# Fitting a nanobody to a bacterial thioredoxin-family protein

A tyrosine sits at the end of a β-strand on this target, a thioredoxin family protein from Bacillota. It offers a binder two kinds of grip: an aromatic ring to lean on and a backbone to hydrogen-bond with. Beside it runs a helix that mixes lysines with hydrophobic side chains.

Target sequence: MSIKILGSGCKNCVTLTENTEKALEELEMEAEIVKVTDFQDIMAYGVMSTPALVINEKVVSYGKVLKPKKIKVLLEKQDRGEGYE

Starting nanobody: QVQLVESGGGLVQAGGSLRLSCAASGRDADLLVSGWFRQAPGKEREIVGAIDVDDEEIYYADSVRGRVTISRDYAQNTVYLQMNSLKPEDTAVYYCAAGTVLRGGDIYEREQYDYWGQGTQVTVSS

Numbering is sequential along each chain, with no antibody scheme. All structures and binding outcomes here come from computer modelling, and none has been measured.

At the start, the nanobody's CDR3 lies along the target strand that ends in Tyr62. CDR1 and CDR2 face the helix carrying the target's Lys70, Val73, Leu74, Lys77 and Gln78. A script chooses the mutations, all in the nanobody, and each mutant is built from and compared with the best design so far.

## 1. D30G/E56N/G104S

D30G/E56N/G104S comes out behind the starting design in the prediction. In CDR1, Gly30 loses the aspartate's salt bridge to the target's Lys77 and hydrogen bond to Gln78. In CDR2, neutral Asn56 gives up a salt bridge to Lys70, while Ser104 in CDR3 drops a backbone hydrogen bond with Tyr62. Any of these losses could contribute.

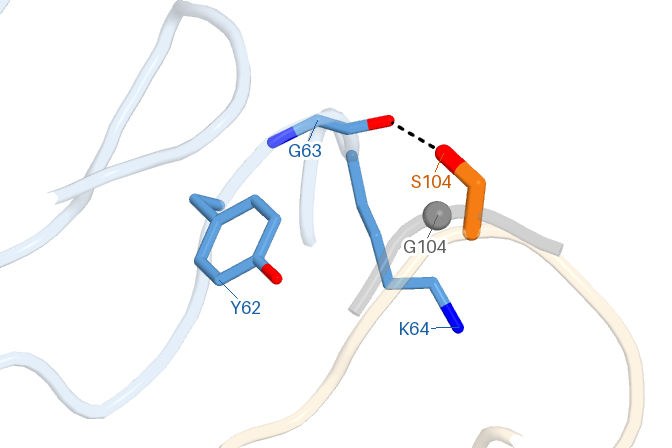
G104S beside the target's Tyr62, Gly63 and Lys64, with the old side chain in gray, the new one in orange and target residues in blue. Only one of the repeated predictions is pictured each time, with dashes for its possible hydrogen bonds; the text follows the consensus of the predictions, so the two can differ.

## 2. L102V/R103L/G104L

L102V/R103L/G104L falls far behind in the prediction, and the model cannot place it reliably. The original CDR3 trio does a great deal. Leu102 pairs its backbone with the target's Val60 and Tyr62 and rests against Ser61, Lys70 and Leu74, while Arg103 and Gly104 both hydrogen-bond to Tyr62. Rewriting all three probably disrupts this pairing with the strand.

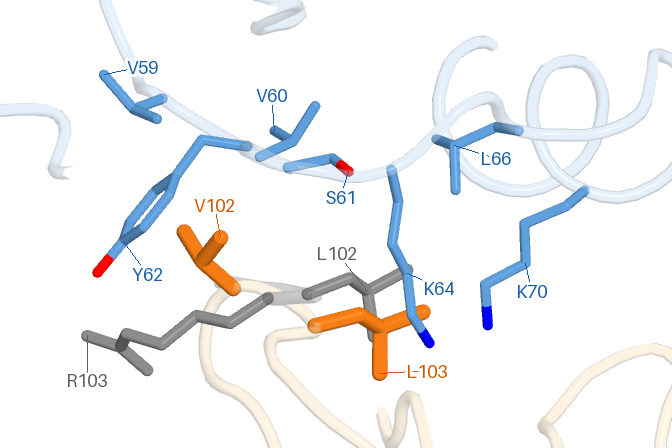
L102V and R103L along the target's Val59 to Tyr62, with Lys64, Leu66 and Lys70.

## 3. L31D/L102G

With L31D/L102G, the prediction again puts the mutant far behind, with no dependable binding mode. Leu31 in CDR1 only grazed the target's Lys77, so suspicion falls on position 102. Glycine can still form backbone hydrogen bonds, but it has no side chain to reach Leu74 and it makes the loop floppier.

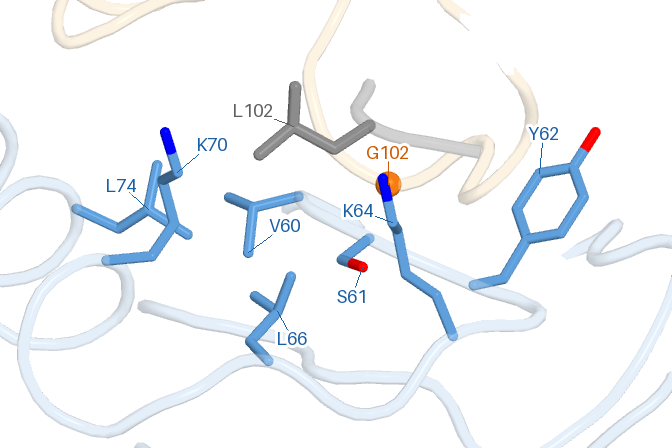
L102G laid onto the earlier design's pose, near the target's Val60, Tyr62, Lys70 and Leu74.

## 4. D28G/E56D/R103K

D28G/E56D/R103K comes out ahead in the prediction and becomes the best design so far. Lys103 stays against the target's Tyr62, trading arginine's hydrogen bond there for a backbone hydrogen bond with Lys64. The shorter Asp56 switches its salt bridge from Lys70 to Lys69, and the nanobody's Val53 gains contact with Lys70. Gly28 in CDR1 sheds only a faint touch on the target's tail. The gain cannot be assigned to one mutation.

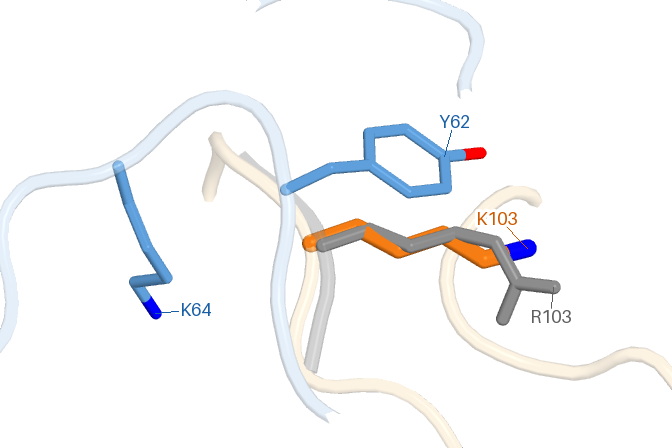
R103K beside the target's Tyr62 and Lys64.

## 5. D30S/V53D

The prediction places D30S/V53D behind, even though Asp53 in CDR2 forms salt bridges with the target's Lys70 and Lys77. Valine had nestled against both lysines and Val73, and that Val73 contact is gone. Ser30 also loosens the aspartate's hold on Lys77. Lysine has a long hydrocarbon stem, and covering it may be worth more here than pairing with its charged tip.

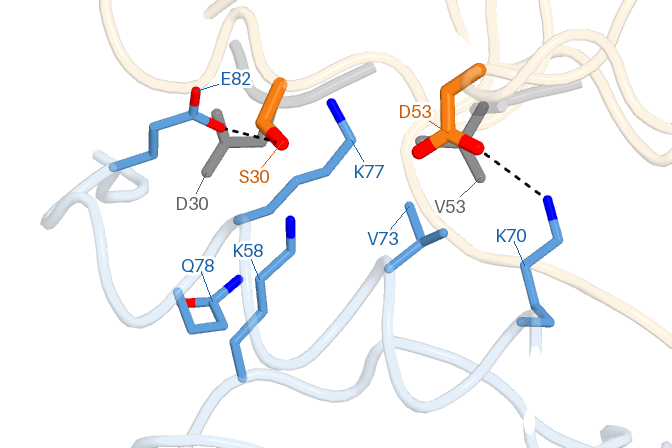
V53D and D30S near the target's Lys70, Val73, Lys77 and Gln78.

## 6. D54L/L102D

D54L/L102D lands far behind in the prediction, without a trustworthy docked structure. Asp54 in CDR2 had rested against the target's Val73, and leucine removes an acid from a lysine-rich neighborhood. Asp102 brings a charge to the spot where leucine met Leu74. Both changes could be costly.

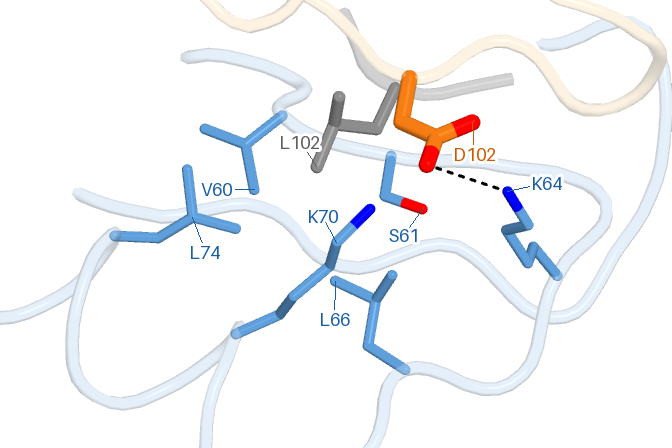
L102D among the target's Val60, Ser61, Leu66, Lys70 and Leu74.

## 7. L31F/L32F/D106P

L31F/L32F/D106P finishes behind in the prediction, and the contacts do not say why. Phe31 brushes the target's Lys77 as leucine did, and Phe32 keeps Val60, Leu74 and Lys77. Position 106 in CDR3 has no lasting contact either way. The larger rings may fit less comfortably, or proline may constrain the loop.

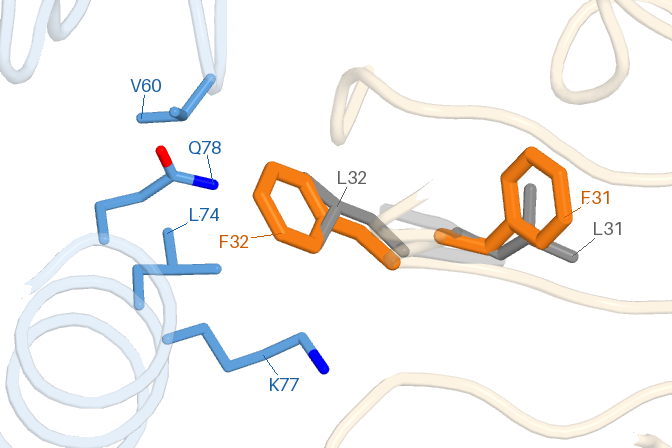
L32F and L31F near the target's Val60, Leu74, Lys77 and Gln78.

## 8. G28D/V101T/K103R

G28D/V101T/K103R also comes out behind in the prediction. Thr101 in CDR3 keeps valine's contacts with the target's Val59, Ser61 and Tyr62, adds Val60, and hydrogen-bonds to the backbone of Val59. Arg103 stays on Tyr62 but loses the bond with Lys64, and Asp28 merely skims Lys58. That lost bond, or the cost of stripping water from threonine's hydroxyl, may outweigh the additions.

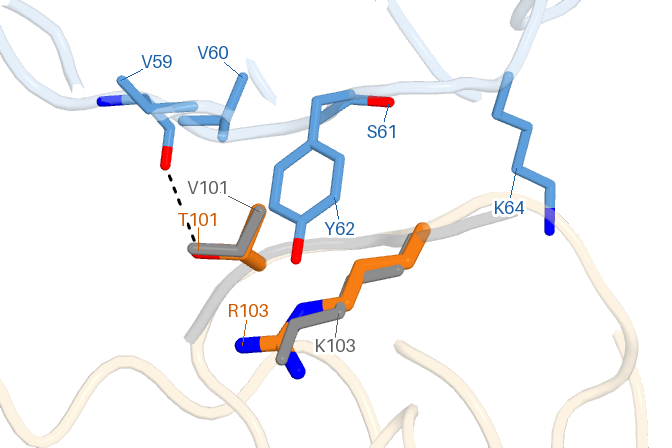
V101T and K103R along the target's Val59 to Tyr62 and Lys64.

## 9. D54Q/V101I/K103D

D54Q/V101I/K103D trails far behind in the prediction, and its placement is uncertain. Gln54 removes a negative charge beside the target's Val73, and Ile101 adds bulk where valine lay against the strand. Asp103 replaces the long lysine that covered Tyr62 with a short acid. Without a reliable structure, their effects cannot be separated.

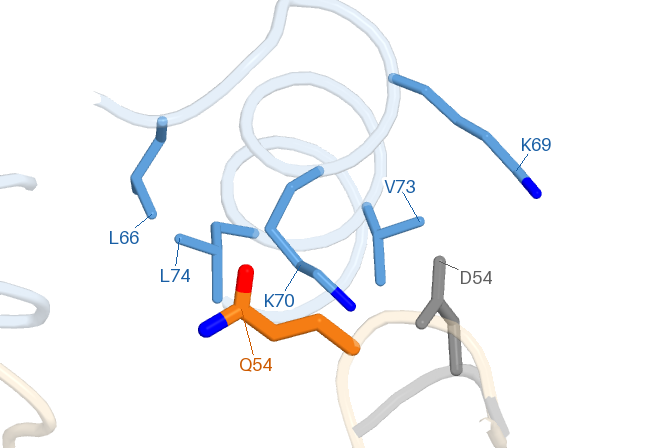
D54Q laid onto the earlier design's pose, near the target's Lys69, Lys70 and Val73.

## 10. D30G/L32F/T100A

For D30G/L32F/T100A, the predicted result is far behind. Gly30 has little contact left with the target's Lys77, and Ala100 in CDR3 loses threonine's backbone hydrogen bond with Lys58. Phe32 keeps leucine's partners. Further along CDR3, Val101 leaves Val59 while Leu102 gains Leu66. Loosening two loops at once may explain the drop.

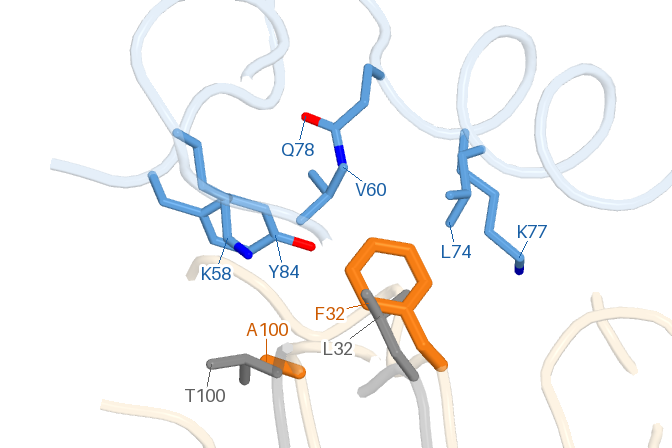
L32F and T100A near the target's Lys58, Val60, Leu74 and Lys77.

## 11. D30I/D55G

D30I/D55G moves ahead in the prediction and is the new best design so far. Where aspartate lay against the target's Lys77, Ile30 covers both Lys77 and Gln78, plausibly using their hydrocarbon portions. Position 55 in CDR2 has no regular contact before or after, although glycine could relax the loop, so the credit stays shared.

Nearby, the nanobody's Asp54 gains contact with Lys70 as Val53 loses it. Leu32 lets go of Lys77, and Val101 of Val59.

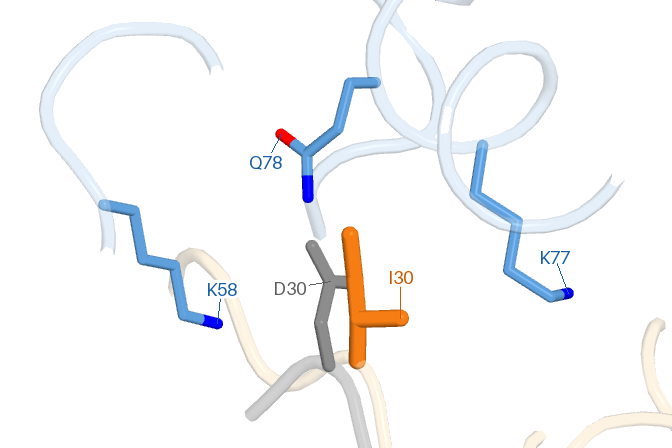
D30I near the target's Lys58, Lys77 and Gln78.

## 12. G28D/D56E

G28D/D56E comes out about level in the prediction, so the best design so far stays. Gly28 had been making a backbone hydrogen bond with the target's Tyr84, whereas Asp28 only grazes Lys58. Glu56 moves the salt bridge from Lys69 back to Lys70. Either acid finds a lysine, which may be why the exchange matters little.

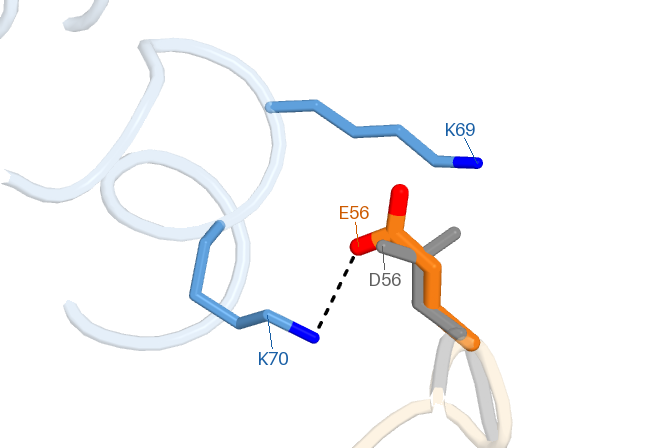
D56E beside the target's Lys69 and Lys70.

## 13. G28D/D56E/G99S

G28D/D56E/G99S pulls ahead in the prediction, and all three mutations are carried forward. It differs from the previous mutant only by G99S, which points to that change, even though Ser99 has no persistent contact with the target.

Its CDR3 neighbors do gain: Val101 adds the target's Val59 and Val60, and Leu102 adds Leu66. Serine is less flexible than glycine and may steady the loop in a shape that suits the strand. Asp28 now makes a backbone hydrogen bond with Lys58 in place of glycine's with Tyr84, and Glu56 again pairs with Lys70.

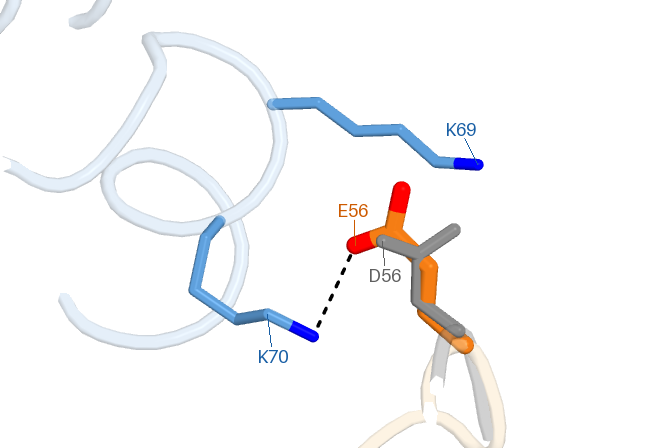
D56E with the target's Lys69 and Lys70.

## 14. L32F/V101P/D106P

L32F/V101P/D106P drops far behind in the prediction. Val101 had spanned the target's Val59 through Tyr62, but Pro101 retains only Val60. Proline restricts the backbone and lacks an amide hydrogen, a likely handicap next to a strand pairing. Phe32 keeps Val60 and Leu74, and Pro106 stays off the target, so the visible loss is at 101.

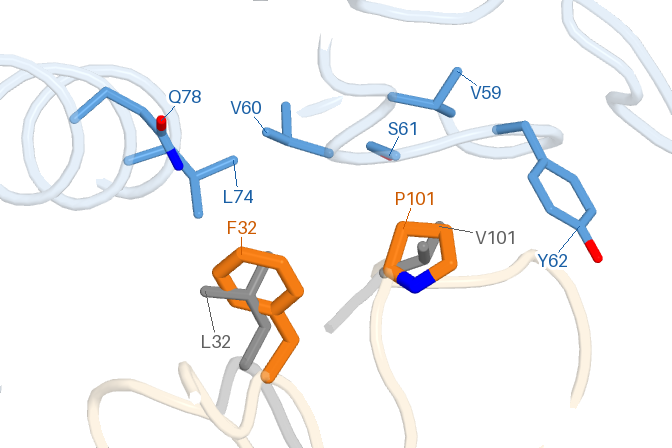
V101P and L32F near the target's Val59 to Tyr62, Leu74 and Gln78.

## 15. D52Y/V101S/K103I

The prediction leaves D52Y/V101S/K103I far behind, with no convincing arrangement of the complex. Tyr52 in CDR2 cannot reproduce aspartate's salt bridge to the target's Lys70. Ser101 offers the strand less hydrophobic surface than valine, and branched Ile103 replaces the flexible lysine on Tyr62. Disturbing both the helix and strand contacts is probably too much.

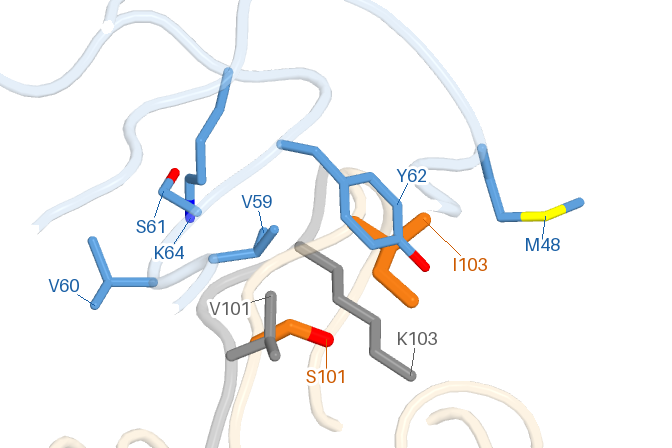
V101S and K103I laid onto the earlier design's pose, near the target's Val59 to Tyr62 and Lys64.

## 16. D54N/T100S

D54N/T100S, chemically a modest pair, comes out far behind in the prediction. By now Asp54 forms a salt bridge with the target's Lys70 and rests against Lys70 and Val73, while Asn54 manages just a hydrogen bond to Lys70. Position 100 touches the strand only lightly either way. The nanobody shifts, and its Leu32 leaves Val60. The missing charge is a plausible cause, though threonine may also help shape CDR3.

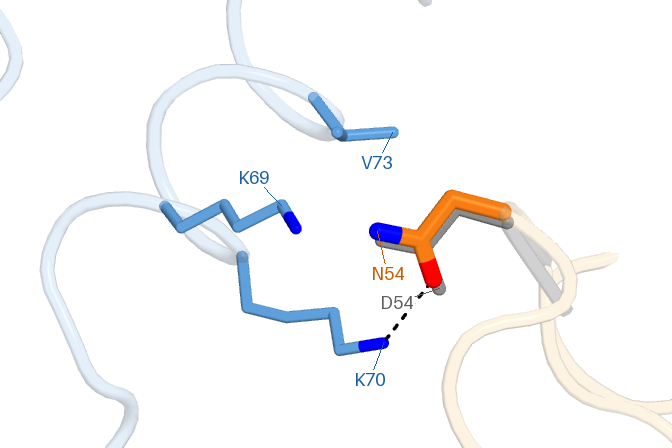
D54N near the target's Lys69, Lys70 and Val73.

## 17. L32V/L102Y/G104I

L32V/L102Y/G104I ends up behind in the prediction. The shorter Val32 loses the target's Val60 and hardly reaches Leu74. Tyr102 preserves the backbone pairing with Val60 and Tyr62, but loses Leu74 and a hydrogen bond with Ser61. Ile104 keeps its backbone bond to Tyr62 and adds contact with Gly63. With both leucines replaced, Leu74 is left poorly covered, which may explain the result.

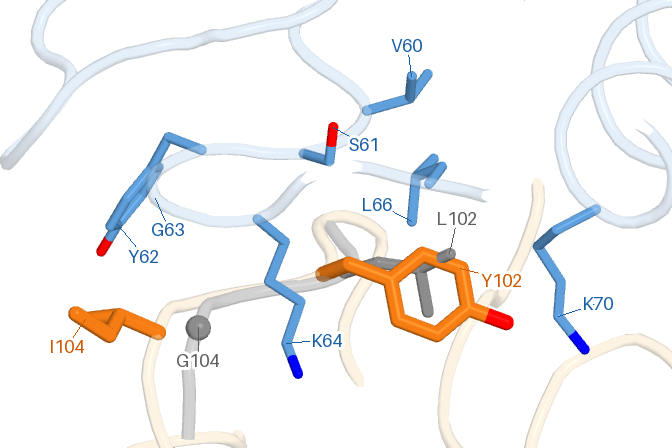
L102Y and G104I near the target's Val60 to Lys64, Leu66 and Lys70.

## 18. I30V/D54T/G104V

I30V/D54T/G104V comes out behind in the prediction. Val30 still meets the target's Lys77, and Val104 keeps the Tyr62 bond while adding Gly63. Thr54 holds its place against Lys70 and Val73 but cannot form a salt bridge. The nanobody's Glu57 takes up Lys70 as Glu56 moves to Lys69, and Val101 loses Val60 and Ser61. The rearranged charges may only partly compensate.

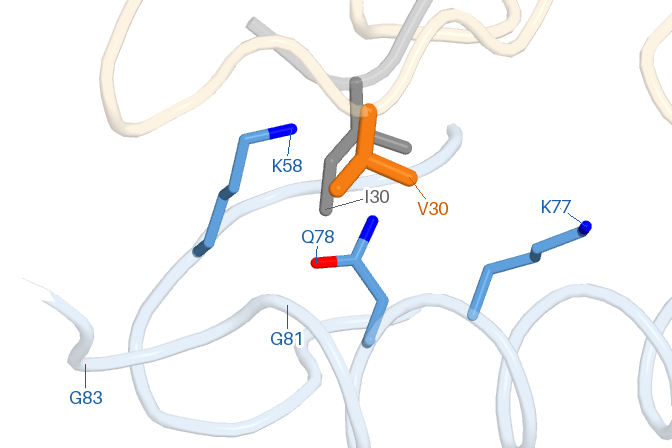
I30V near the target's Lys58, Lys77 and Gln78.

## What this target wants

The best design overall is mutant 13, which comes out far ahead of the start in the prediction, with a confidently modelled interface. Positions 28 and 56 have returned to their original residues, leaving D30I/D55G/G99S/R103K.

Final sequence: QVQLVESGGGLVQAGGSLRLSCAASGRDAILLVSGWFRQAPGKEREIVGAIDVDGEEIYYADSVRGRVTISRDYAQNTVYLQMNSLKPEDTAVYYCAASTVLKGGDIYEREQYDYWGQGTQVTVSS

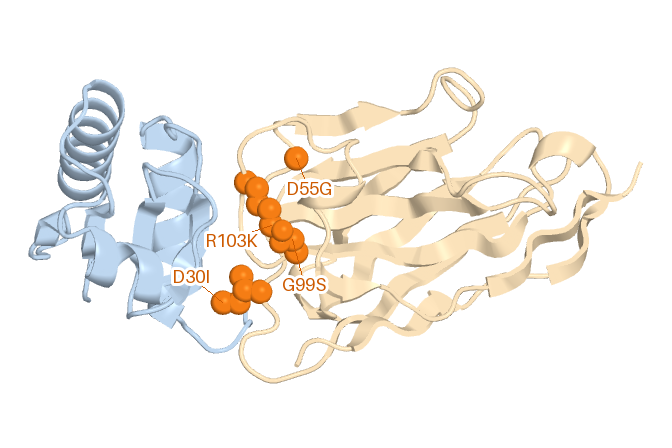
The whole final complex, with the target in pale blue, the nanobody in pale orange and side chains that differ from the start as orange spheres.

The predictions favor a CDR3 that pairs its backbone with the target's Val60 and Tyr62. Val101 lies along that strand, Leu102 reaches across to Leu66, Lys70 and Leu74, and the long Lys103 leans on Tyr62, followed by Gly104. Serine is preferred over glycine at 99, apparently as support for the loop.

On the helix, they favor aliphatic side chains: Ile30 against the target's Lys77, Leu32 against Val60 and Leu74, and Val53 against Val73 and Lys77. Acids belong at 52, 54 and 56, around the target's Lys70, with either aspartate or glutamate serving at 56.

Most warnings come from combined mutations, so they apply less surely to any single one. The predictions argue against small or charged residues at 102, proline or polar residues at 101, and a larger or smaller residue at 32. They also discourage glycine or serine at 30, an acid at 53, and neutralizing the acids around Lys70.